Biochemist: We start with a 68-residue minibinder against phage shock protein A from Clostridium.

Target: MGIFDRLGNSLKAGVNKIIDANEDTAALIDQAIRDKDASLNEAKSKSAVVFGNVKRLEREMNSAKEDMTNWESKIKLAIEKGNDELASKAIAKQKECEATSVSLSKSYNSAKITADSLKKSLVDLEDDLKDLRGKRDGLIARLKTAEAAQEVNAITANIKTKGNSIDLDRLERKIEEKECLAEGLGELKVDSLEDEFEALEKTSVSDDLAAYKAKYAKQ

Starting binder: MDLEDFEEEFEKFSLITLQLLLFVMQIQLPNVSDPDERKLLRIFIVIIEIVIRIRRRKGGDDDDDDDD

Computed backbone of the complex, before any changes:
């Protein structure tokens, strides 16, 4: 029995369970709405950390850029006063600030892309929840009919005829690339984004260490 | 079969039919023990959500417009 046959049987059983539930059909939909609302609130809470880290990186990046500007002024002043030793020390400091600014700018840009994708996914989830709430009574009414079983069977049969050769891992990967918080993968994707930000923080520390090692190796 | 192929197949159905299918899949997801079937079910849930969002934007008229 192929995977699409097992899926079809599972969906048919689900429709029959809903039809047999009768009065409990409304309770099932209301529980799904509450579960989706809880998942959205949890994702929002975890996302605040992500957005805060982007803001922190922005502040650090801007501070490093400001420091570069300040050292450039000091270089100019040292040269105008004819103090080449001081100018050389100021140039070395500005190059340190430049390396920091480049590293932070790279980290900020990567984090912002991830955060923007997360924000879009949260908006999509919120809109999905609003839509489900608006269609609640219509769904309850439709799920109480034998017509619901016919509709599920028709969709399953159509997809079964076209899906005999499928690579589930590849398809999952394409979906993750497309959506950070798609409903079926939302919790996993949010945790993965937290890991990505942790990796970015480690990379920033590693870049700093490499810069210090290069500095001391020259001396 | 690829992601776009599934999207095309689901687009053939009405929005309310897609919502019905999505709800049934979500109810059955905890009851499926086979790992490959569970993965397929999760994938289809995501695909159907994407199709519903696209249909909702088309029916809601492009946030007003699209005019460049």
């Amino acid at each position: 029995m192929g995977i699409f046959d097992r899926l079809g049987n599972s969906l048919k059983a689900g429709v029959n369970k809903i039809i047999d539930a009768n009065e409990d059909t409304a309770a099932l939909i209301d529980q799904a709405i509450r579960d989706k609302d809880a998942s959205l609130n949890e994702a929002k809470s975890k996302s605040a950390v992500v957005f805060g880290n982007v803001k922190r990186l922005e502040r650090e990046m801007n501070s490093a850029k400001e420091d570069m500007t300040n050292w450039e002024s000091k270089i100019k002043l040292a040269i105008e006063k004819g103090n080449d030793e001081l100018a050389s020390k100021a140039i070395a400091k500005q190059k340190e600030c430049e390396a920091t600014s480049v590293s932070l700018s790279k980290s900020y840009n990567s984090a912002k892309i991830t955060a923007d994708s997360l924000k879009k996914s949260l908006v999509d989830l919120e809109d999905d929840l609003k839509d489900l709430r608006g269609k609640r009574d219509g769904l309850i009414a439709r799920l109480k009919t034998a017509e619901a079983a016919q509709e599920v069977n028709a969709i399953t049969a159509n997809i079964k005829t076209k899906g005999n050769s499928i690579d589930l891992d590849r398809l999952e990967r394409k979906i993750e690339e497309k959506e950070c918080l798609a409903e079926g993968l939302g919790e996993l994707k949010v945790d993965s984004l937290e890991d990505e930000f942790e990796a970015l923080e480690k990379t920033s520390v590693s870049d700093d260490l490499a810069a210090y090692k290069a500095k001391y190796a020259k001396q | 079969m690829d992601l776009e192929d599934f999207e095309e197949e689901f687009e053939k159905f009405s929005l309310i039919t897609l919502q019905l299918l999505l709800f049934v899949m979500q109810i059955q997801l905890p009851n499926v023990s086979d790992p490959d079937e569970r993965k397929l079910l999760r994938i289809f849930i995501v695909i159907i959500e994407i199709v519903i969002r696209i249909r909702r934007r088309k029916g809601g008229d492009d946030d007003d417009d699209d005019d460049d």

How does it sit?

Structural biologist: Every structure and binding outcome here is computed, not measured. The binder lays three helices against a helical target. Its Phe6, Leu20, Phe23, Val24, Leu40 and Phe44 meet hydrophobic patches, while charged side chains add salt bridges.

Biochemist: The first design replaces two binder residues, F13Y and L41M. Phe13 touches target Ile155, and Leu41 touches target Leu7. What happens?

Structural biologist: It is predicted to bind more tightly and becomes the running best. Both contacts persist, and Tyr13 adds a hydrogen bond to target Asn158. The new hydroxyl may explain the gain, though neither replacement is tested alone.

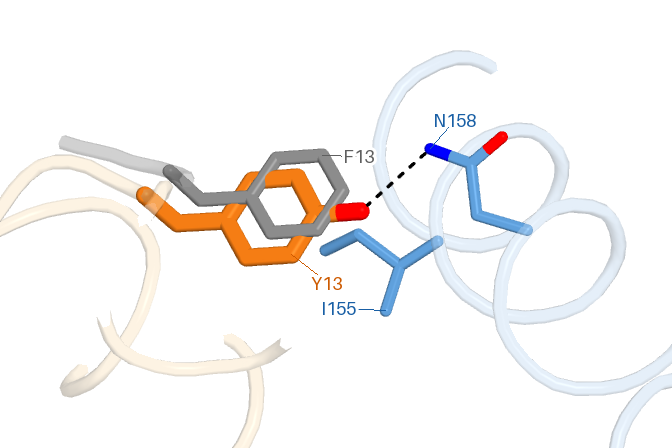
F13Y beside target Ile155 and Asn158, with the old side chain gray, the new one orange and target residues blue. Only one of the repeated predictions is pictured each time, with dashes for its possible hydrogen bonds; the discussion ignores those that don't recur across predictions.

Biochemist: On that background, what about E9T, I16V and R56L? Glu9 pairs with target Lys162, Ile16 touches target Lys135, Gly138, Leu139 and Arg142, and Arg56 pairs with target Asp128.

Structural biologist: These are expected to hurt, so the running best stands. Thr9 and Leu56 still touch those partners but cannot form salt bridges, and the shorter Val16 reaches only target Arg142. Any of these losses could contribute.

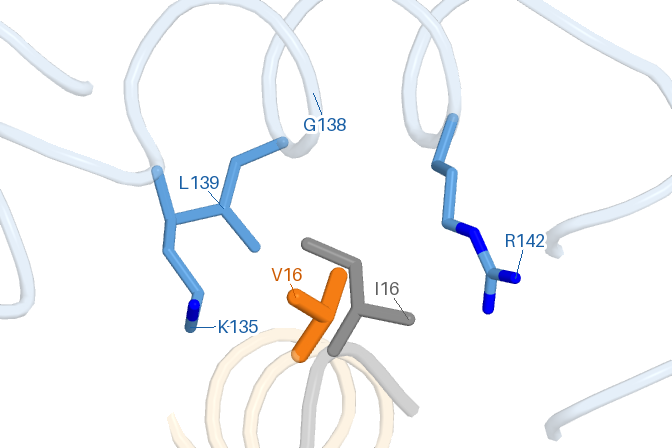
I16V with target Lys135, Gly138, Leu139 and Arg142.

Biochemist: And F23L with V46R? Phe23 lies against target Ile18, Leu28, Ile29, Ala32 and Leu143, and Val46 against target Ile175.

Structural biologist: Predicted binding is about unchanged, and the pair is not kept. Leu23 touches only target Ile29, while Arg46 retains its neighbor and adds salt bridges to target Glu172 and Glu179. A loss and a gain may cancel, or both may matter little.

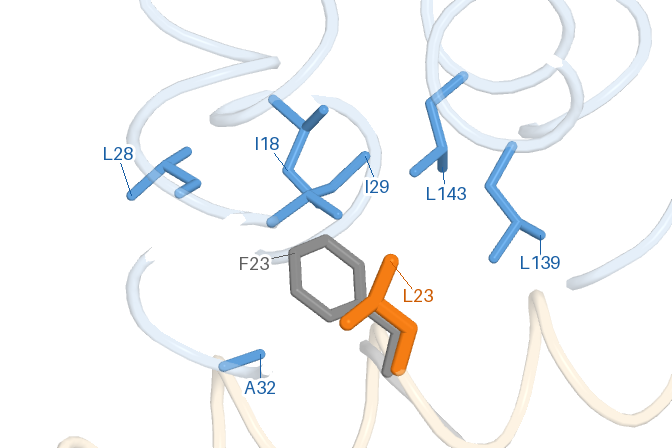
F23L among target Ile18, Leu28, Ile29, Ala32 and Leu143.

Biochemist: What about E9A and E37R? Glu9 pairs with target Lys162, while Glu37 touches target Arg6 and Leu7 and hydrogen-bonds to Ser10.

Structural biologist: The design is predicted to bind far more weakly, with no reliable placement on the target. I suspect that a positive charge near target Arg6 is unfavorable, and alanine also gives up a salt bridge.

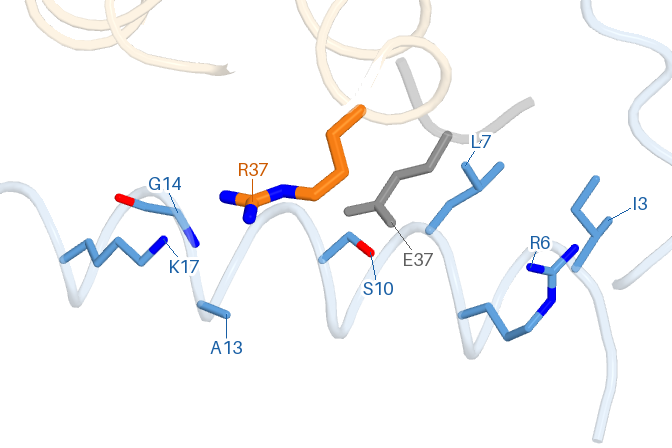
E37R near target Arg6, Leu7 and Ser10.

Biochemist: How do F23D and V24L fare? Phe23 occupies the patch around target Ile29, and Val24 meets target Leu11, Gly14 and Val15.

Structural biologist: They are expected to hurt badly, and the complex is too uncertain to read contacts from. Burying aspartate among hydrophobic residues is probably costly, and leucine may crowd the target helix at Gly14.

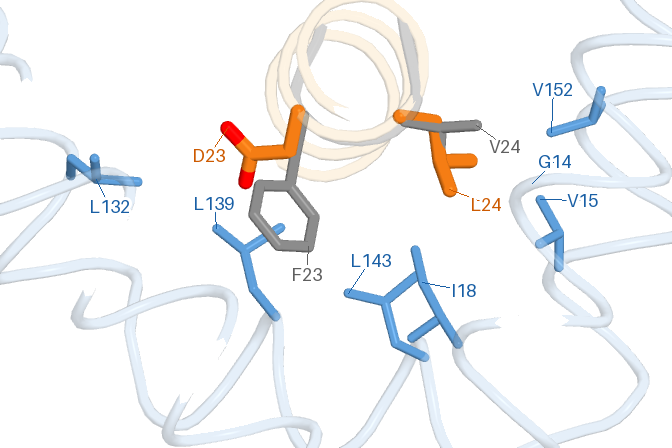
V24L and F23D laid onto the earlier design's pose, near target Gly14, Val15, Ile18 and Leu143.

Biochemist: Then K12Q and K39R? Lys12 sits near target Lys162. Lys39 touches target Leu168 and pairs with Asp169 and Glu172.

Structural biologist: This pair is expected to help, and both join the running best. Gln12 only grazes target Lys162, while Arg39 keeps both salt bridges. Relief of repulsion between the lysines is a plausible reason, although arginine may contribute too.

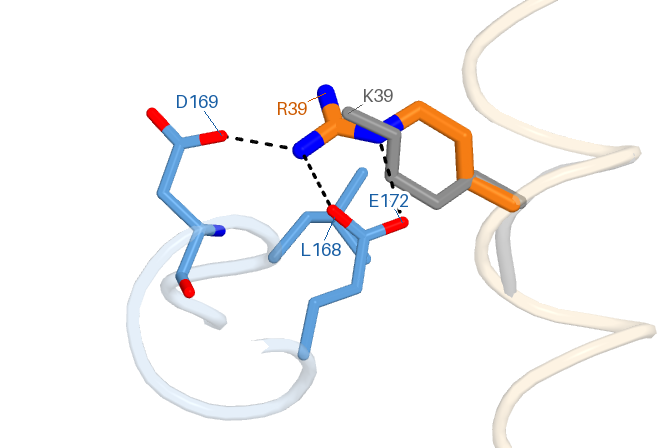
K39R beside target Leu168, Asp169 and Glu172.

Biochemist: What of V24I, L40V and R56Y? Val24 sits at target Gly14, Leu40 touches target Ile3, Phe4, Leu7 and Leu168, and Arg56 now pairs with target Asp127, Asp128 and Asp131.

Structural biologist: Much weaker binding is predicted. Ile24 keeps the same neighbors, Val40 loses target Leu7, and Tyr56 hardly reaches the aspartates. Lost charge pairing and thinner packing are the likely costs.

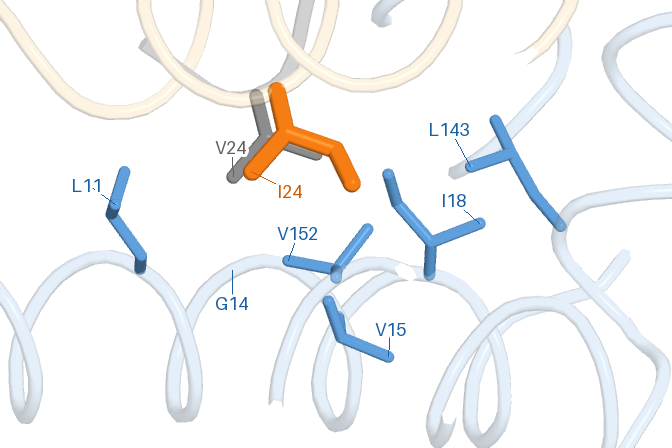
V24I against target Leu11, Gly14 and Val15.

Biochemist: And Q19N with F23W? Gln19 rests on target Leu139, and Phe23 spans the patch from target Ile18 to Leu143.

Structural biologist: That design is predicted to bind far more weakly. Asn19 merely brushes target Lys135, and Trp23 meets only target Thr25 and Ile29. Perhaps the amide is too short and the indole too bulky to settle in.

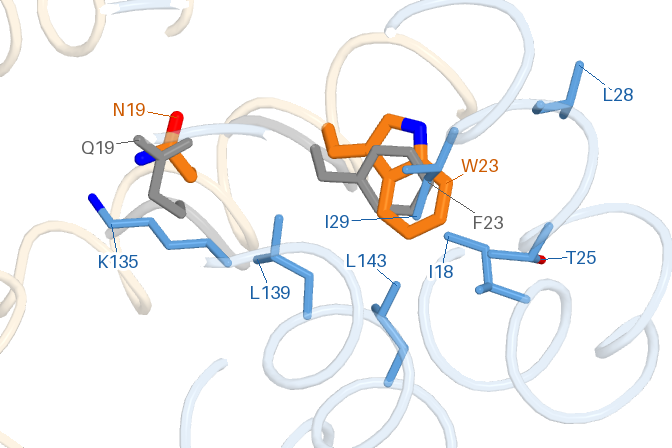
F23W and Q19N with target Thr25, Ile29, Lys135 and Leu139.

Biochemist: What about L21A, F23Y and M25A? Leu21 touches target Ile155, Met25 touches target Leu11, and Phe23 sits as before.

Structural biologist: Together they are expected to hurt greatly. Tyr23 keeps the ring's contacts and hydrogen-bonds to the backbone of target Leu28 and Ile29, but both alanines nearly lose touch. Lost hydrophobic packing may dominate, though burying the hydroxyl could also cost something.

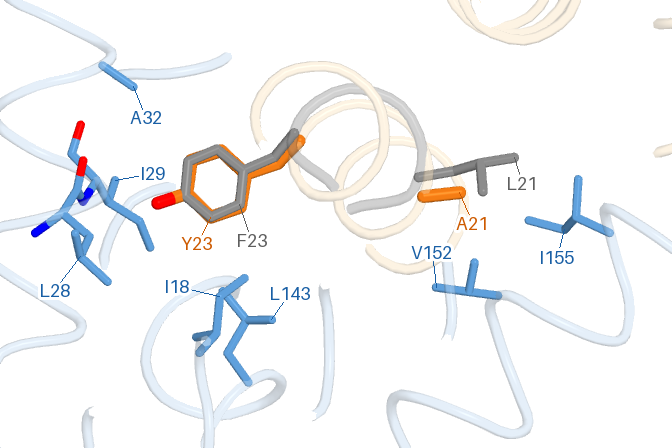
F23Y and L21A with target Leu28, Ile29, Val152 and Ile155.

Biochemist: How about E4V and L20V? Glu4 has no lasting target contact in the running best, and Leu20 meets target Arg142, Leu143 and Ala148.

Structural biologist: The prediction is much weaker binding. Val4 also has no stable partner, while Val20 keeps those neighbors and adds target Leu139. The contacts don't explain this, though valine's low helix propensity might matter at both helical positions.

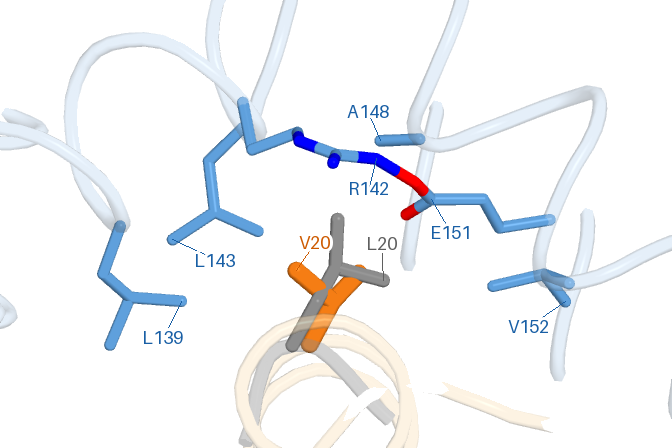
L20V among target Leu139, Arg142, Leu143 and Ala148.

Biochemist: And L3F with V32H? Leu3 touches target Lys174, and Val32, in a loop, grazes target Ser10.

Structural biologist: This one is predicted to bind far more weakly. Phe3 adds target Ile175 and Lys178, and His32 hydrogen-bonds to target Ser10. However, binder Asp2 and Glu7 lose their salt bridges to target Lys174 and Lys178, so the ring may disturb its neighbors.

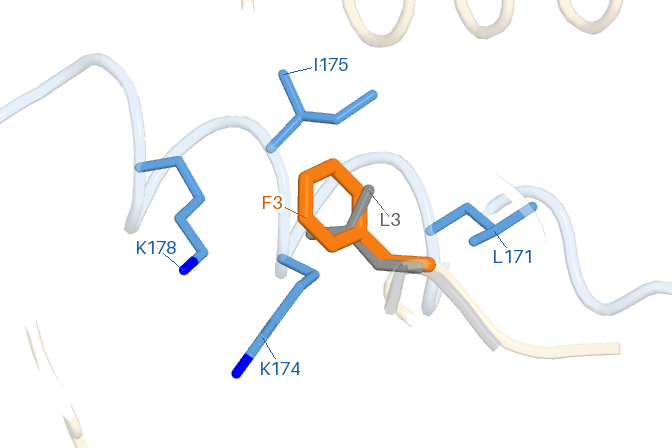
L3F beside target Lys174, Ile175 and Lys178.

Biochemist: What do L15F, E37F and I43E do? Leu15 touches target Lys135, Glu37 hydrogen-bonds to target Ser10, and Ile43 meets target Leu171, Glu172 and Ile175.

Structural biologist: They are expected to hurt severely. Phe15 adds target Asp131, Phe37 stays in contact without the hydrogen bond, and Glu43 brings negative charge beside target Glu172. Repulsion in a partly hydrophobic site is one likely cause.

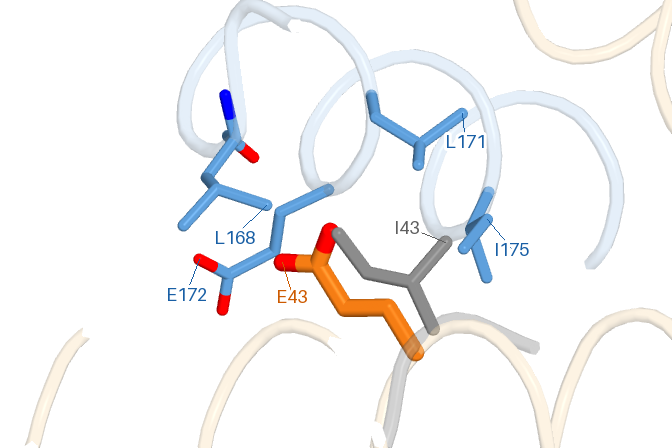
I43E near target Leu171, Glu172 and Ile175.

Biochemist: Then M1I and V32Y? Met1 touches target Lys162 and Gly163 and shares a backbone hydrogen bond with Ser165. Val32 skims target Ser10.

Structural biologist: Predicted binding is far weaker, and no trustworthy arrangement emerges. Branching at the terminus or bulk in the loop might interfere, but there are no contacts to judge by.

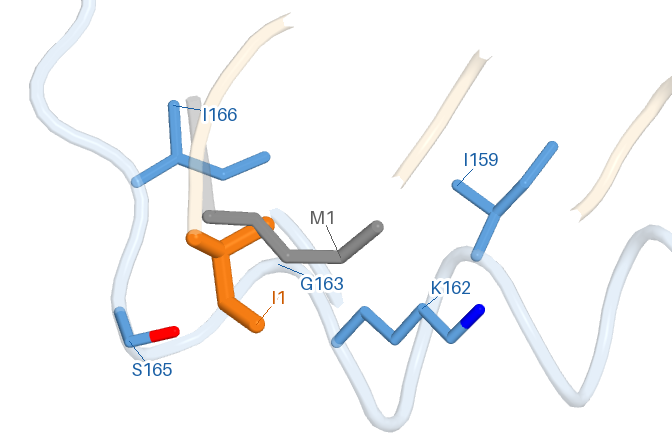
M1I beside target Lys162, Gly163 and Ser165.

Biochemist: What about E7Q and Q28E? Glu7 pairs with target Lys178. Gln28 touches target Gly14 and hydrogen-bonds to the backbone of Ser10.

Structural biologist: The pair is expected to hurt a great deal. Gln7 loses its salt bridge. Glu28 gains one with target Lys17 but loses the backbone bond, probably because a carboxylate cannot donate a hydrogen bond. The new pairing apparently fails to compensate.

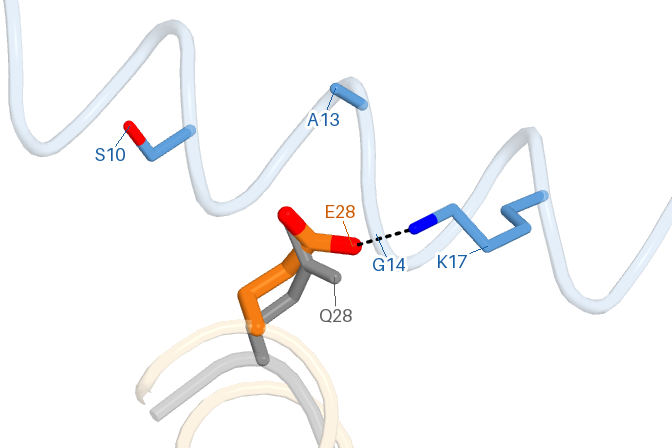
Q28E with target Ser10, Gly14 and Lys17.

Biochemist: And E9F, Y13Q and R57Y? Glu9 pairs with target Lys162, Tyr13 engages target Ile155 and Asn158, and Arg57 pairs with target Asp124 near Lys120.

Structural biologist: That design is predicted to bind more weakly. Phe9 spreads over target Ile155, Asn158, Ile159 and Lys162, Gln13 makes scant contact, and Tyr57 hydrogen-bonds to target Asp124. The added packing seemingly cannot repay the lost salt bridges and Tyr13 contacts.

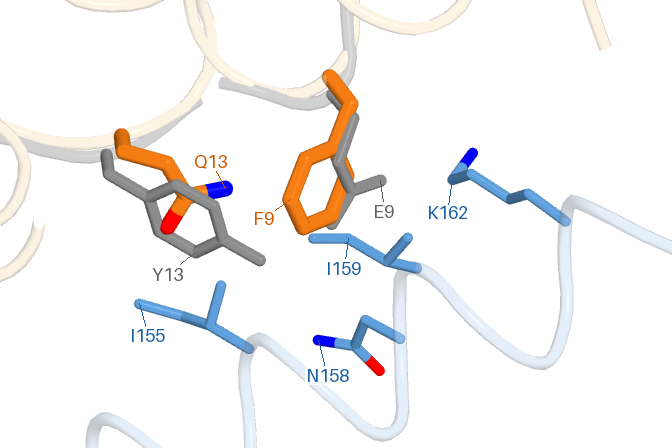
E9F and Y13Q with target Ile155, Asn158, Ile159 and Lys162.

Biochemist: How about F23L, M41L and I43A? Phe23 covers the patch around target Ile29, Met41 touches target Leu7, and Ile43 meets target Leu171, Glu172 and Ile175.

Structural biologist: This design is predicted to bind more tightly and becomes the running best. Leu23 meets target Ile18, Ile29 and Leu139, Leu41 keeps target Leu7, and Ala43 touches only target Leu171. Binder Thr17 gains a hydrogen bond to target Glu151, while binder Tyr13 loses its own to target Asn158. Smaller side chains may let the helices settle differently, but no single replacement can take the credit.

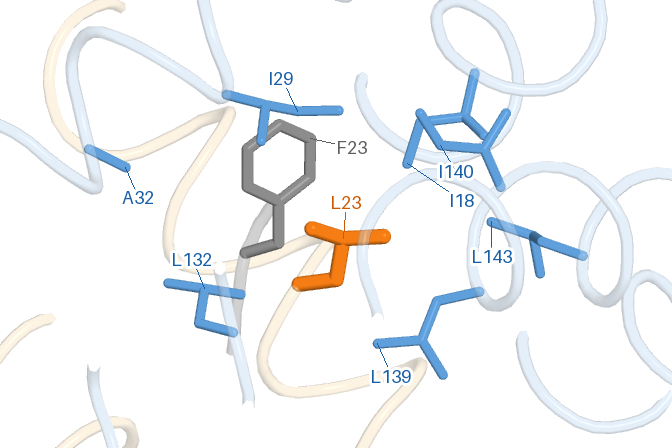
F23L among target Ile18, Ile29, Leu139 and Leu143.

Biochemist: Which design is best overall?

Structural biologist: That one, predicted to bind far more tightly than the start. It carries K12Q, F13Y, F23L, K39R and I43A, with Leu41 restored.

Final binder: MDLEDFEEEFEQYSLITLQLLLLVMQIQLPNVSDPDERRLLRAFIVIIEIVIRIRRRKGGDDDDDDDD

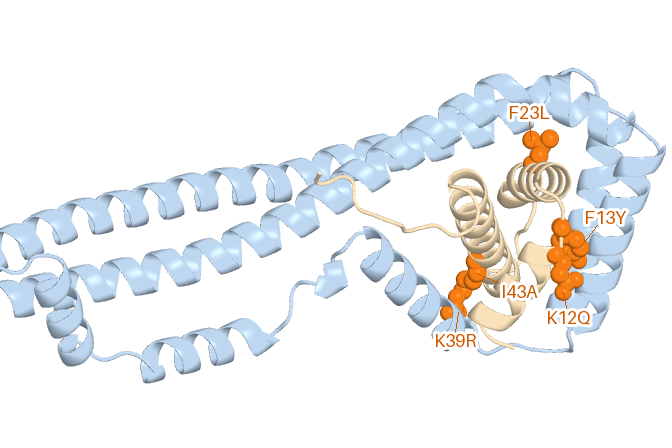
The final complex, with the target pale blue, the binder pale orange and side chains that differ from the start as orange spheres.

Biochemist: So what does this target want from a binder?

Structural biologist: Replacements come in groups, so lessons about single positions are inferences. The predictions favor a hydrophobic face built from binder Leu3, Phe6, Ile16, Leu20, Leu21, Val24, Met25, Leu40 and Phe44, with leucine or phenylalanine at 23, tyrosine at 13, and as little as alanine at 43.

Around it they favor complementary charges: acids at binder positions 2, 7 and 9 facing target lysines, and arginines at 39, 53, 56 and 57 facing target acids. Glutamine suits 12 and 28, and glutamate suits 37.

They disfavor acids at 23 or 43, shortening the other hydrophobic side chains that carry the interface, and trading salt bridges for aromatic bulk, even when it touches more of the target.